# Mutating a minibinder against a DUF86 domain-containing protein

Our target is a DUF86 domain-containing protein from Tannerellaceae: MREKNKDKARLLHIIEAIDNIFEFTNNKTFETYRQNKMLRFAIIKNLEIILVHGYYQIRDEIVWATIETDLPPLREKVQLILKTL

Our starting minibinder is: DSVAELIRIFMRIHKKFMISAVEEVEEEAKEEDSEEHRKKVEQVLEALRELIDYYERLLILIKRSGGSDSLVREIEALLSEFREGYRRVQRLL

Folding the sequences together gives this model.
């Protein structure tokens, strides 16, 4: 079904973007994040995929906290919904 | 239920990001009035407009589908915060 396939594809893109962020931040610290412009750009590009909306002027501390605190439960919920599709 | 929980996670992230963005441009305005600062203000307004439009549409869908009263109230509260943020940032132009 076309609409169900679009929903599934969207959720899979979210999972992929989250997993990219986890890969890029593996064994990294907040200080490394702040000092590495390429890392920050890569993370922000993947967050835009996840959030779907707008360009954000976001403090580095908020981005890092979101990765640590919000992305794991987000990934879990997206996976649960994918199983129903 | 799982969809409602997913929506709540997105709301938490969007709220955190937009509050931070609003506060950052307001603080910069106290000491700066540059073309780069004005571009940031305009970008924050655009992002707030997009989020307000998104959640207004989502609210309609949830009400039509018989979604929970608590989720409706949470989205309405978020919209109120985003609209207030928009007014605050708009005053910087």
């Amino acid at each position: 079904m076309r609409e169900k396939n679009k929903d599934k594809a969207r959720l899979l893109h979210i999972i992929e973007a989250i997993d990219n962020i986890f890969e890029f931040t593996n064994n990294k610290t907040f200080e490394t994040y702040r000092q590495n412009k390429m890392l920050r750009f890569a993370i922000i590009k993947n967050l835009e995929i996840i959030l779907v909306h707008g360009y954000y002027q976001i403090r580095d501390e908020i981005v890092w906290a979101t990765i640590e605190t919000d992305l794991p439960p987000l990934r879990e919920k997206v996976q649960l919904i994918l199983k129903t599709l | 239920d799982s969809v409602a929980e997913l929506i709540r996670i997105f709301m938490r992230i969007h709220k955190k990001f937009m509050i931070s963005a609003v506060e950052e441009v307001e603080e910069e305005a106290k000491e700066e009035d540059s073309e780069e600062h004005r571009k940031k203000v305009e970008q924050v307004l655009e992002a707030l407009r997009e989020l307000i439009d998104y959640y207004e549409r989502l609210l309609i869908l949830i009400k039509r589908s018989g979604g929970s009263d608590s989720l409706v109230r949470e989205i309405e509260a978020l919209l109120s915060e985003f609209r207030e943020g928009y007014r605050r940032v708009q005053r910087l132009l």

Every structure and binding outcome we discuss is a computational prediction, not a measurement.

Candidate 1. Once p.Ile13Val and p.Glu50Arg are made, the predicted interaction is about the same as in the starting design, our incumbent. On the binder's first helix, Val13 is one carbon smaller than isoleucine but still rests against target Leu51, Thr66 and Asp70. On the second helix, position 50 only grazes target His53, whichever charge it carries. Binder Lys16 loses its contact with target Ile62, and with no net gain, we keep the incumbent.

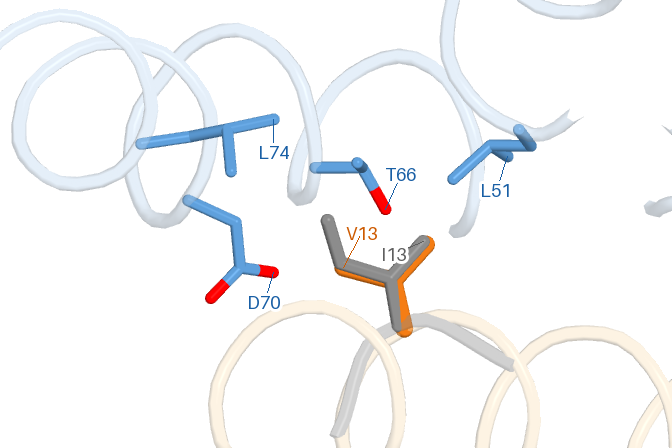
Here is p.Ile13Val, with the old side chain gray, the new one orange, and target Leu51, Thr66, Asp70 and Leu74 blue. Dashes in these pictures mark polar contacts in a single prediction; a bond that most other predictions lack is treated as absent in the text.

Candidate 2. With p.Arg12Tyr and p.Ser20Tyr in place, the binder is predicted to hold the target far more loosely. In the incumbent's first helix, Arg12 forms a salt bridge with target Asp70, and Ser20 lies just within reach of target Arg59 and Ile62. Tyrosine removes the charge at one site and may crowd the other. The variant cannot be placed reliably on the target, so both explanations remain inferences.

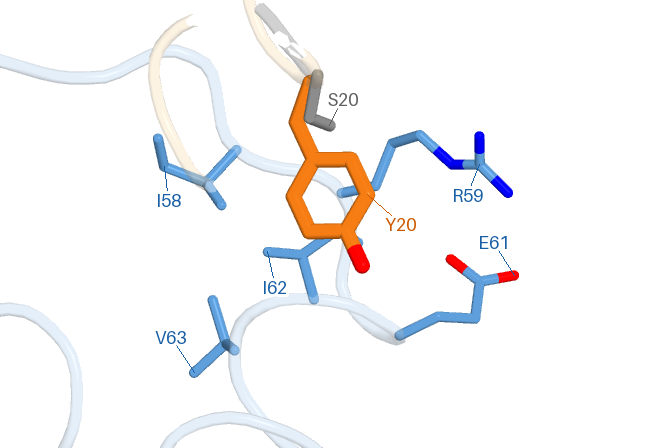
We see p.Ser20Tyr laid onto the earlier design's pose, beside target Ile58, Arg59 and Ile62.

Candidate 3. For p.Glu5Asp with p.Glu24Ile, the computed call is: better. Both sit on the first helix. The shorter Asp5 stays against target Lys77 and adds a salt bridge to it. Where Glu24 only skimmed a target loop, Ile24 settles against its Gln57, Ile58 and Arg59, plausibly burying nonpolar surface. Binder Ser20 gains a hydrogen bond to that arginine's backbone, and binder Glu23 pairs with its charge. Binder Leu51 also reaches target Tyr55, although binder Lys16 leaves target Ile62. We carry both mutations forward.

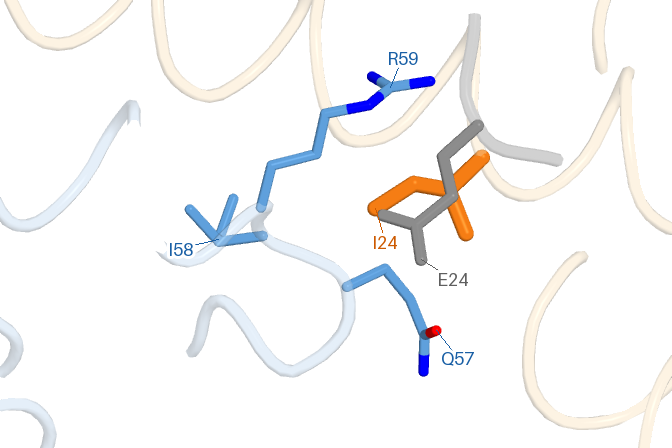
This is p.Glu24Ile with target Gln57, Ile58 and Arg59.

Candidate 4. Compared with the new incumbent, the binder carrying p.Ile24Tyr and p.Leu51Phe shows a large loss of predicted affinity. Tyr24 keeps target Gln57 but gives up Ile58 and Arg59. Binder Ser20 loses its hydrogen bond, and binder Ala21 and Val44 part from target Gln57. On the second helix, Phe51 meets target His53 and Tyr55 just as leucine did. Suspicion therefore falls on a poorly fitting ring at position 24, though the pair does not isolate it.

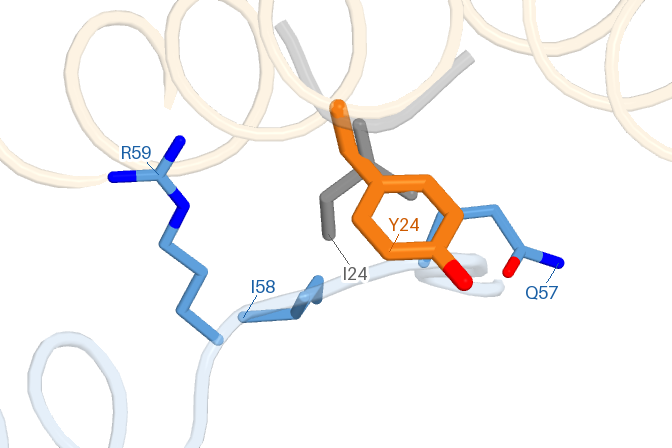
Target Gln57, Ile58 and Arg59 are drawn around p.Ile24Tyr.

Candidate 5. Once p.Ile9Arg and p.Phe10Met are made, the modelled interaction is severely undermined. Yet these first-helix neighbours keep their target partners: Pro73 and Leu74 for position 9, and Ile50, Leu51 and Leu74 for position 10. What disappears is the salt bridge from binder Arg12 to target Asp70, while binder Leu6 shifts from target Lys77 to Val78. Perhaps a new charge on a nonpolar patch, close to another arginine, is costly.

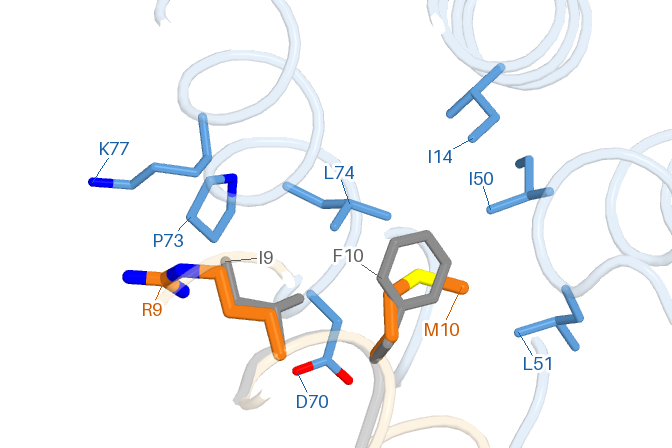
Here are p.Ile9Arg and p.Phe10Met, with target Ile50, Leu51, Asp70, Pro73 and Leu74.

Candidate 6. With p.Phe10Trp and p.Glu23Tyr, the binder is expected to bind much more loosely. The larger Trp10 leaves the hydrophobic patch of target Ile50, Leu51 and Leu74, leaning instead on target Ile14 and hydrogen-bonding to the backbone of Ile50. Further along the helix, Tyr23 forfeits the salt bridge to target Arg59 and finds no lasting partner. Either change could outweigh the new hydrogen bond.

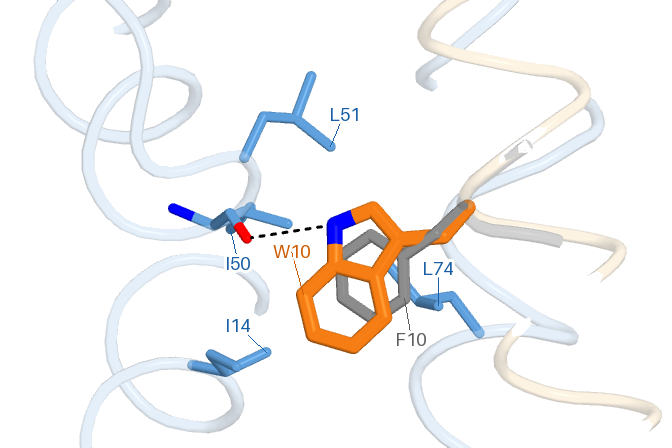
This view shows p.Phe10Trp with target Ile14, Ile50, Leu51 and Leu74.

Candidate 7. For p.Ile13Tyr with p.Ala21Ser, the predicted call is: far worse. Tyr13 trades target Thr66 for Leu74 and hydrogen-bonds to the backbone of target Asp70. Ser21 replaces alanine's packing against target Gln57 with hydrogen bonds to its backbone. Meanwhile binder Ile9 loses target Pro73 and binder Leu51 loses target Tyr55, though binder Lys16 regains target Ile62. A bulky ring in the middle of the interface may disturb the fit more than hydrogen bonds can repay.

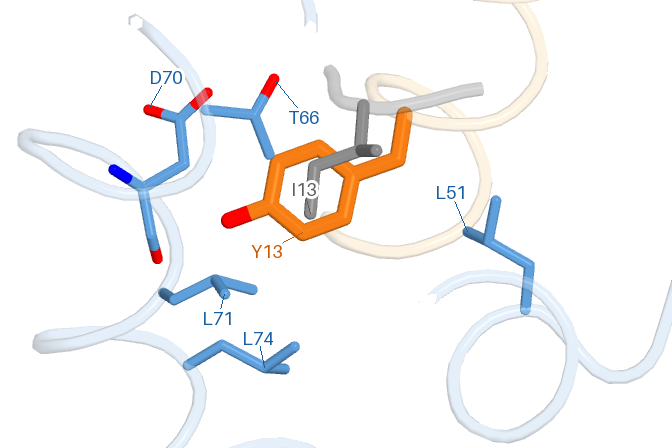
We see p.Ile13Tyr among target Leu51, Thr66, Asp70 and Leu74.

Candidate 8. Against the incumbent, the binder carrying p.Lys16Tyr and p.Phe17Leu shows a steep drop in computed affinity. Lys16 had offered a hydrogen bond to target Thr66 and a salt bridge to target Asp70. Phe17 had nestled among target Leu47, Leu51, Tyr55, Ile58, Ile62 and Thr66. No trustworthy arrangement emerges for this variant, but tyrosine cannot supply the charge, and leucine probably underfills that largely hydrophobic pocket.

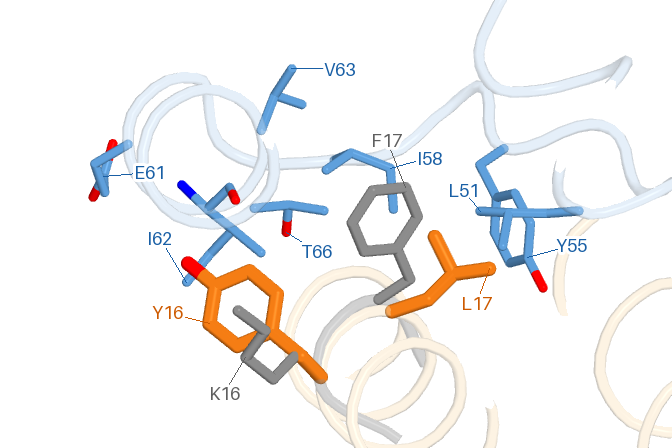
Here p.Lys16Tyr and p.Phe17Leu are laid onto the earlier design's pose, near target Leu51, Tyr55, Ile58, Ile62 and Thr66.

Candidate 9. Once p.Leu6Glu and p.His14Gln are made, the predicted interaction is weakened. Leu6, early in the first helix, lay against target Leu74, Lys77 and Ile81. Glutamate keeps only Ile81 and forms a salt bridge with target Arg10. Gln14 retains target Leu51 but exchanges His53 and Tyr55 for Val52. Binder Phe10 also slips off target Leu51. The new charge pair apparently cannot make up for the lost packing.

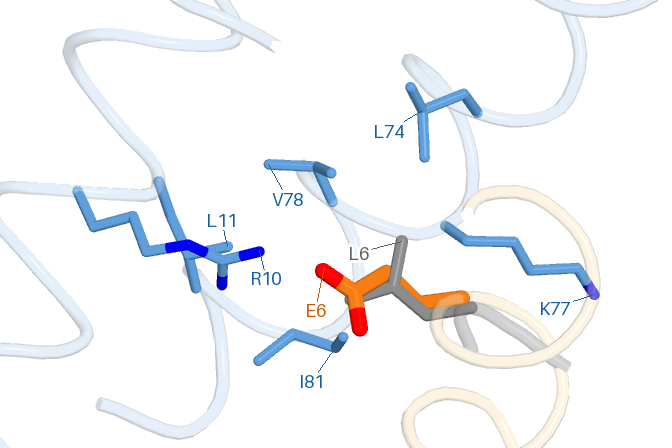
This is p.Leu6Glu with target Arg10, Leu74, Lys77 and Ile81.

Candidate 10. With p.Phe10Thr and p.Ser20Ala, the modelled binder holds on far more loosely. Little Thr10 only brushes target Leu74, leaving most of the hydrophobic patch untouched. Ala20 sits against target Arg59, but the hydrogen bonding is gone, as is serine's hydroxyl. Binder Phe17 also loses target Leu51. Since packing and polar contacts vanish together, we cannot apportion the cost.

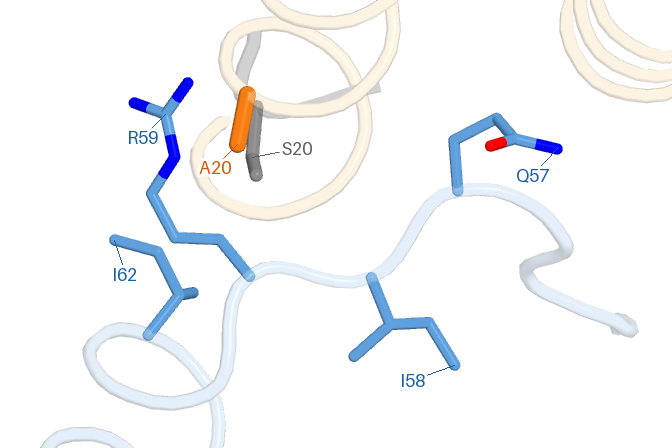
Target Gln57, Ile58, Arg59 and Ile62 accompany p.Ser20Ala.

Candidate 11. For p.Phe10Lys with p.Ile13Val, the computed call is: no real difference. Val13 again preserves isoleucine's contacts, while Lys10 makes only glancing contact with target Ile50, Leu51 and Leu74. Binder Leu6 picks up target Val78 and binder Glu50 picks up target His53, as binder Leu51 loses target Tyr55. The contacts do not readily explain this tolerance. It suggests that the ring is dispensable, and that partner mutations may have mattered in the earlier losses involving position 10. The incumbent stays.

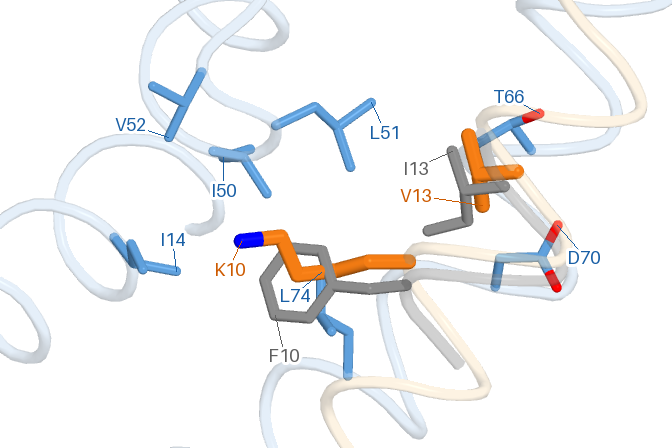
We see p.Phe10Lys and p.Ile13Val with target Ile50, Leu51, Thr66, Asp70 and Leu74.

Candidate 12. Relative to the incumbent, the binder carrying p.Phe10Ile and p.Met18Glu shows essentially unchanged predicted affinity. Ile10 lets go of target Ile50 but still covers Leu51 and Leu74. On the same helix, Glu18 scarcely reaches target Tyr55, where methionine had rested. New contacts from binder Gln43 and Glu50, to target Tyr56 and His53 respectively, may compensate. Neither mutation is kept.

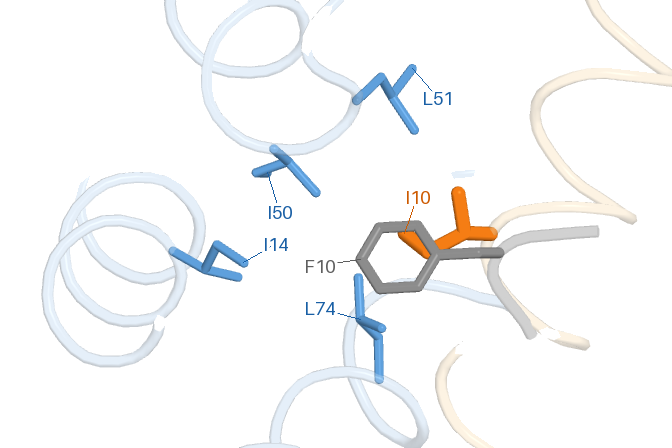
Here is p.Phe10Ile beside target Ile14, Ile50, Leu51 and Leu74.

Candidate 13. Once p.Leu6Lys and p.Lys40Ile are made, the computed interaction is badly undermined. Leu6 had been lodged against target Leu74, Lys77 and Ile81, and second-helix Lys40 against target Gln57. We have no dependable model of the new contacts. Still, lysine at position 6 would bring a charge onto nonpolar surface beside the target's own lysine, an explanation consistent with the loss seen when glutamate sat there.

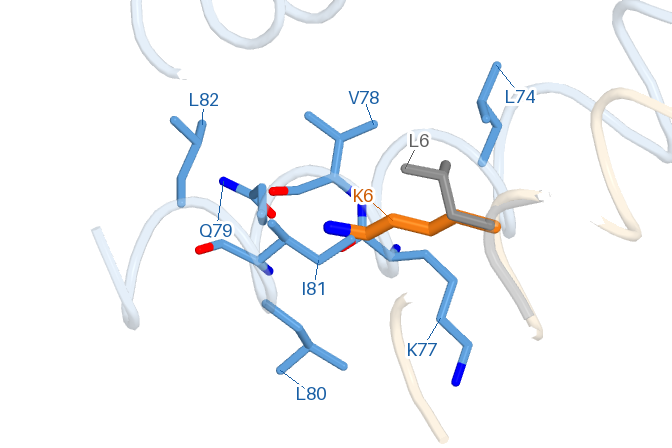
This is p.Leu6Lys laid onto the earlier design's pose, near target Leu74, Lys77, Val78 and Ile81.

Candidate 14. With p.Val3Ile and p.Leu79Ile, the binder is predicted to bind much as before. Position 3 remains at the fringe of target Ile81, and position 79, on the binder's third helix, has no persistent target contact in either form. Conservative swaps so far from the main interface presumably change little, and we retain the incumbent.

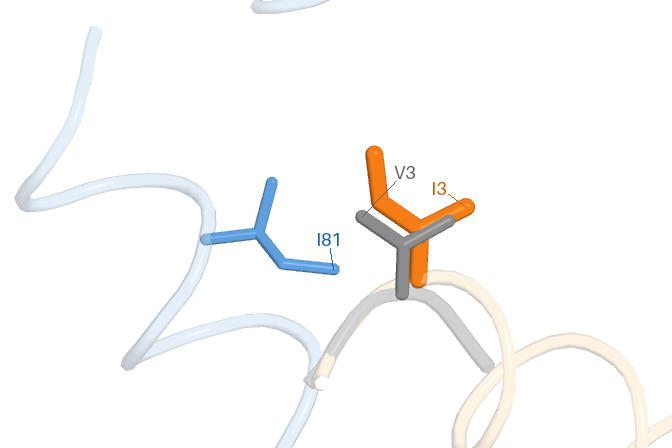
We see p.Val3Ile with target Ile81.

Candidate 15. For p.Ser2Asn with p.Leu6Val, the predicted call is: better. At the start of the first helix, Ser2 hardly reached the target, whereas the longer Asn2 lies against target Leu80 and Ile81. Val6 keeps target Leu74, Lys77 and Ile81 with a smaller side chain that is still nonpolar. Binder Gln43 also gains target Tyr56. Together the mutations may seat this end of the helix more snugly, and both enter the incumbent.

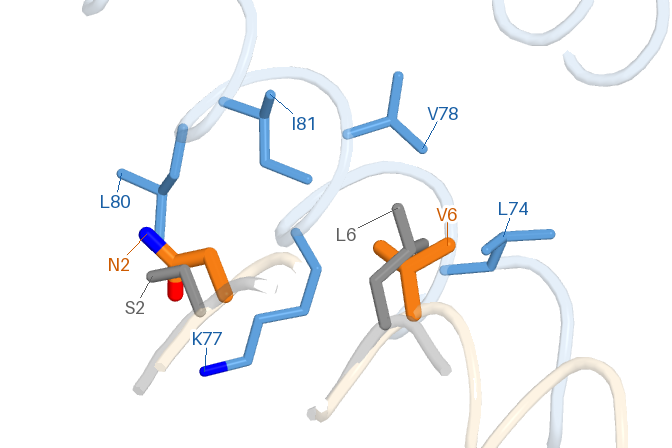
Here are p.Ser2Asn and p.Leu6Val with target Leu74, Lys77, Leu80 and Ile81.

Candidate 16. Compared with that incumbent, the binder carrying p.Ala21Thr and p.Tyr54Glu shows a gain in predicted affinity. Ala21 had both touched and hydrogen-bonded to target Gln57. Threonine, which has a hydroxyl and a methyl, bonds to that residue's backbone and leans on target Tyr56. Binder Glu28 now engages Tyr56 too, and binder His14 adds a backbone hydrogen bond with target Tyr55. On the second helix, Glu54 drops tyrosine's faint contact with target His53, Lys40 and Val44 leave target Gln57, and Gln43 leaves target Tyr56. A better grip on the loop by the first helix may explain the gain. We keep both mutations.

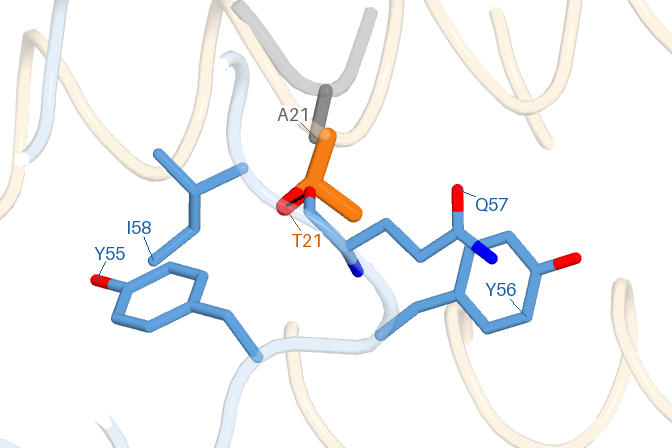
This view shows p.Ala21Thr with target Tyr55, Tyr56, Gln57 and Ile58.

Candidate 17. Once p.His14Val and p.Lys40Trp are made, the modelled interaction is weakened. His14 had fitted against target Leu51, His53 and Tyr55, hydrogen-bonding with the tyrosine. The short, nonpolar valine only skims Leu51 and Tyr55. Trp40 adds target Gln57 to lysine's contact with Tyr56, but binder Thr21 and Glu28 lose their hold on that tyrosine. Both mutations could be unsettling the loop contacts, and neither is kept.

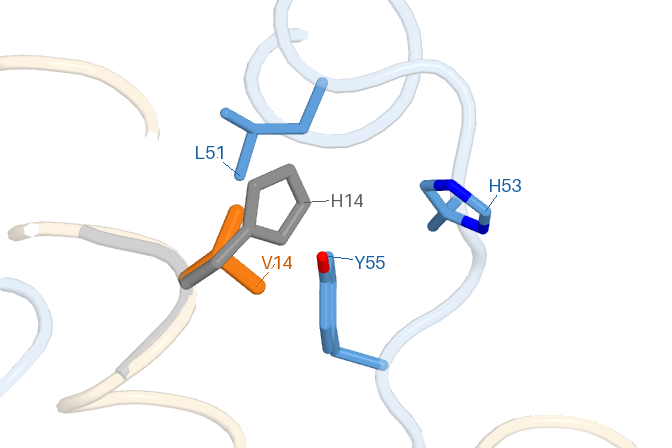
Target Leu51, His53 and Tyr55 are drawn with p.His14Val.

Our best design overall is therefore candidate 16, predicted to bind far better than the start, with a confidently modelled interface. It carries p.Ser2Asn, p.Glu5Asp, p.Leu6Val, p.Ala21Thr, p.Glu24Ile and p.Tyr54Glu, and it reads: DNVADVIRIFMRIHKKFMISTVEIVEEEAKEEDSEEHRKKVEQVLEALRELIDEYERLLILIKRSGGSDSLVREIEALLSEFREGYRRVQRLL

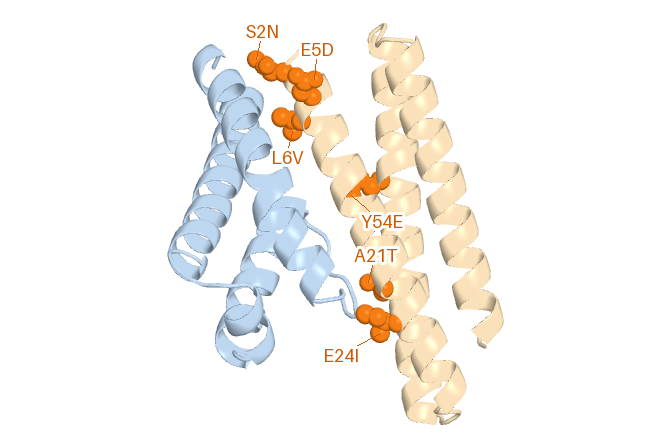
The whole final complex shows the target in pale blue, the binder in pale orange, and side chains that differ from the start as orange spheres.

So what does this target want? Remembering that mutations came in pairs, the predictions favor a first helix that lays a nonpolar stripe along the target's helices. That means valine or leucine at binder position 6, isoleucine at 9, isoleucine or valine at 13, and phenylalanine at 17. Position 10 is less strict, accepting isoleucine or lysine in place of phenylalanine. Alongside the stripe, they favor Asn2 against target Leu80 and Ile81, and complementary charges: Asp5 for target Lys77, Arg12 and Lys16 for target Asp70, and Glu23 and Glu27 for target Arg59.

At the target loop from His53 to Arg59, the predictions favor hydrogen bonds from binder His14, Ser20, Thr21 and Glu28, with branched, nonpolar Ile24 and support from second-helix Lys40, Val44 and Leu51. They disfavor designs that put charges at binder positions 6 or 9, place tyrosine at 13, 20 or 24, replace His14 or Phe17, or give up the flanking salt bridges.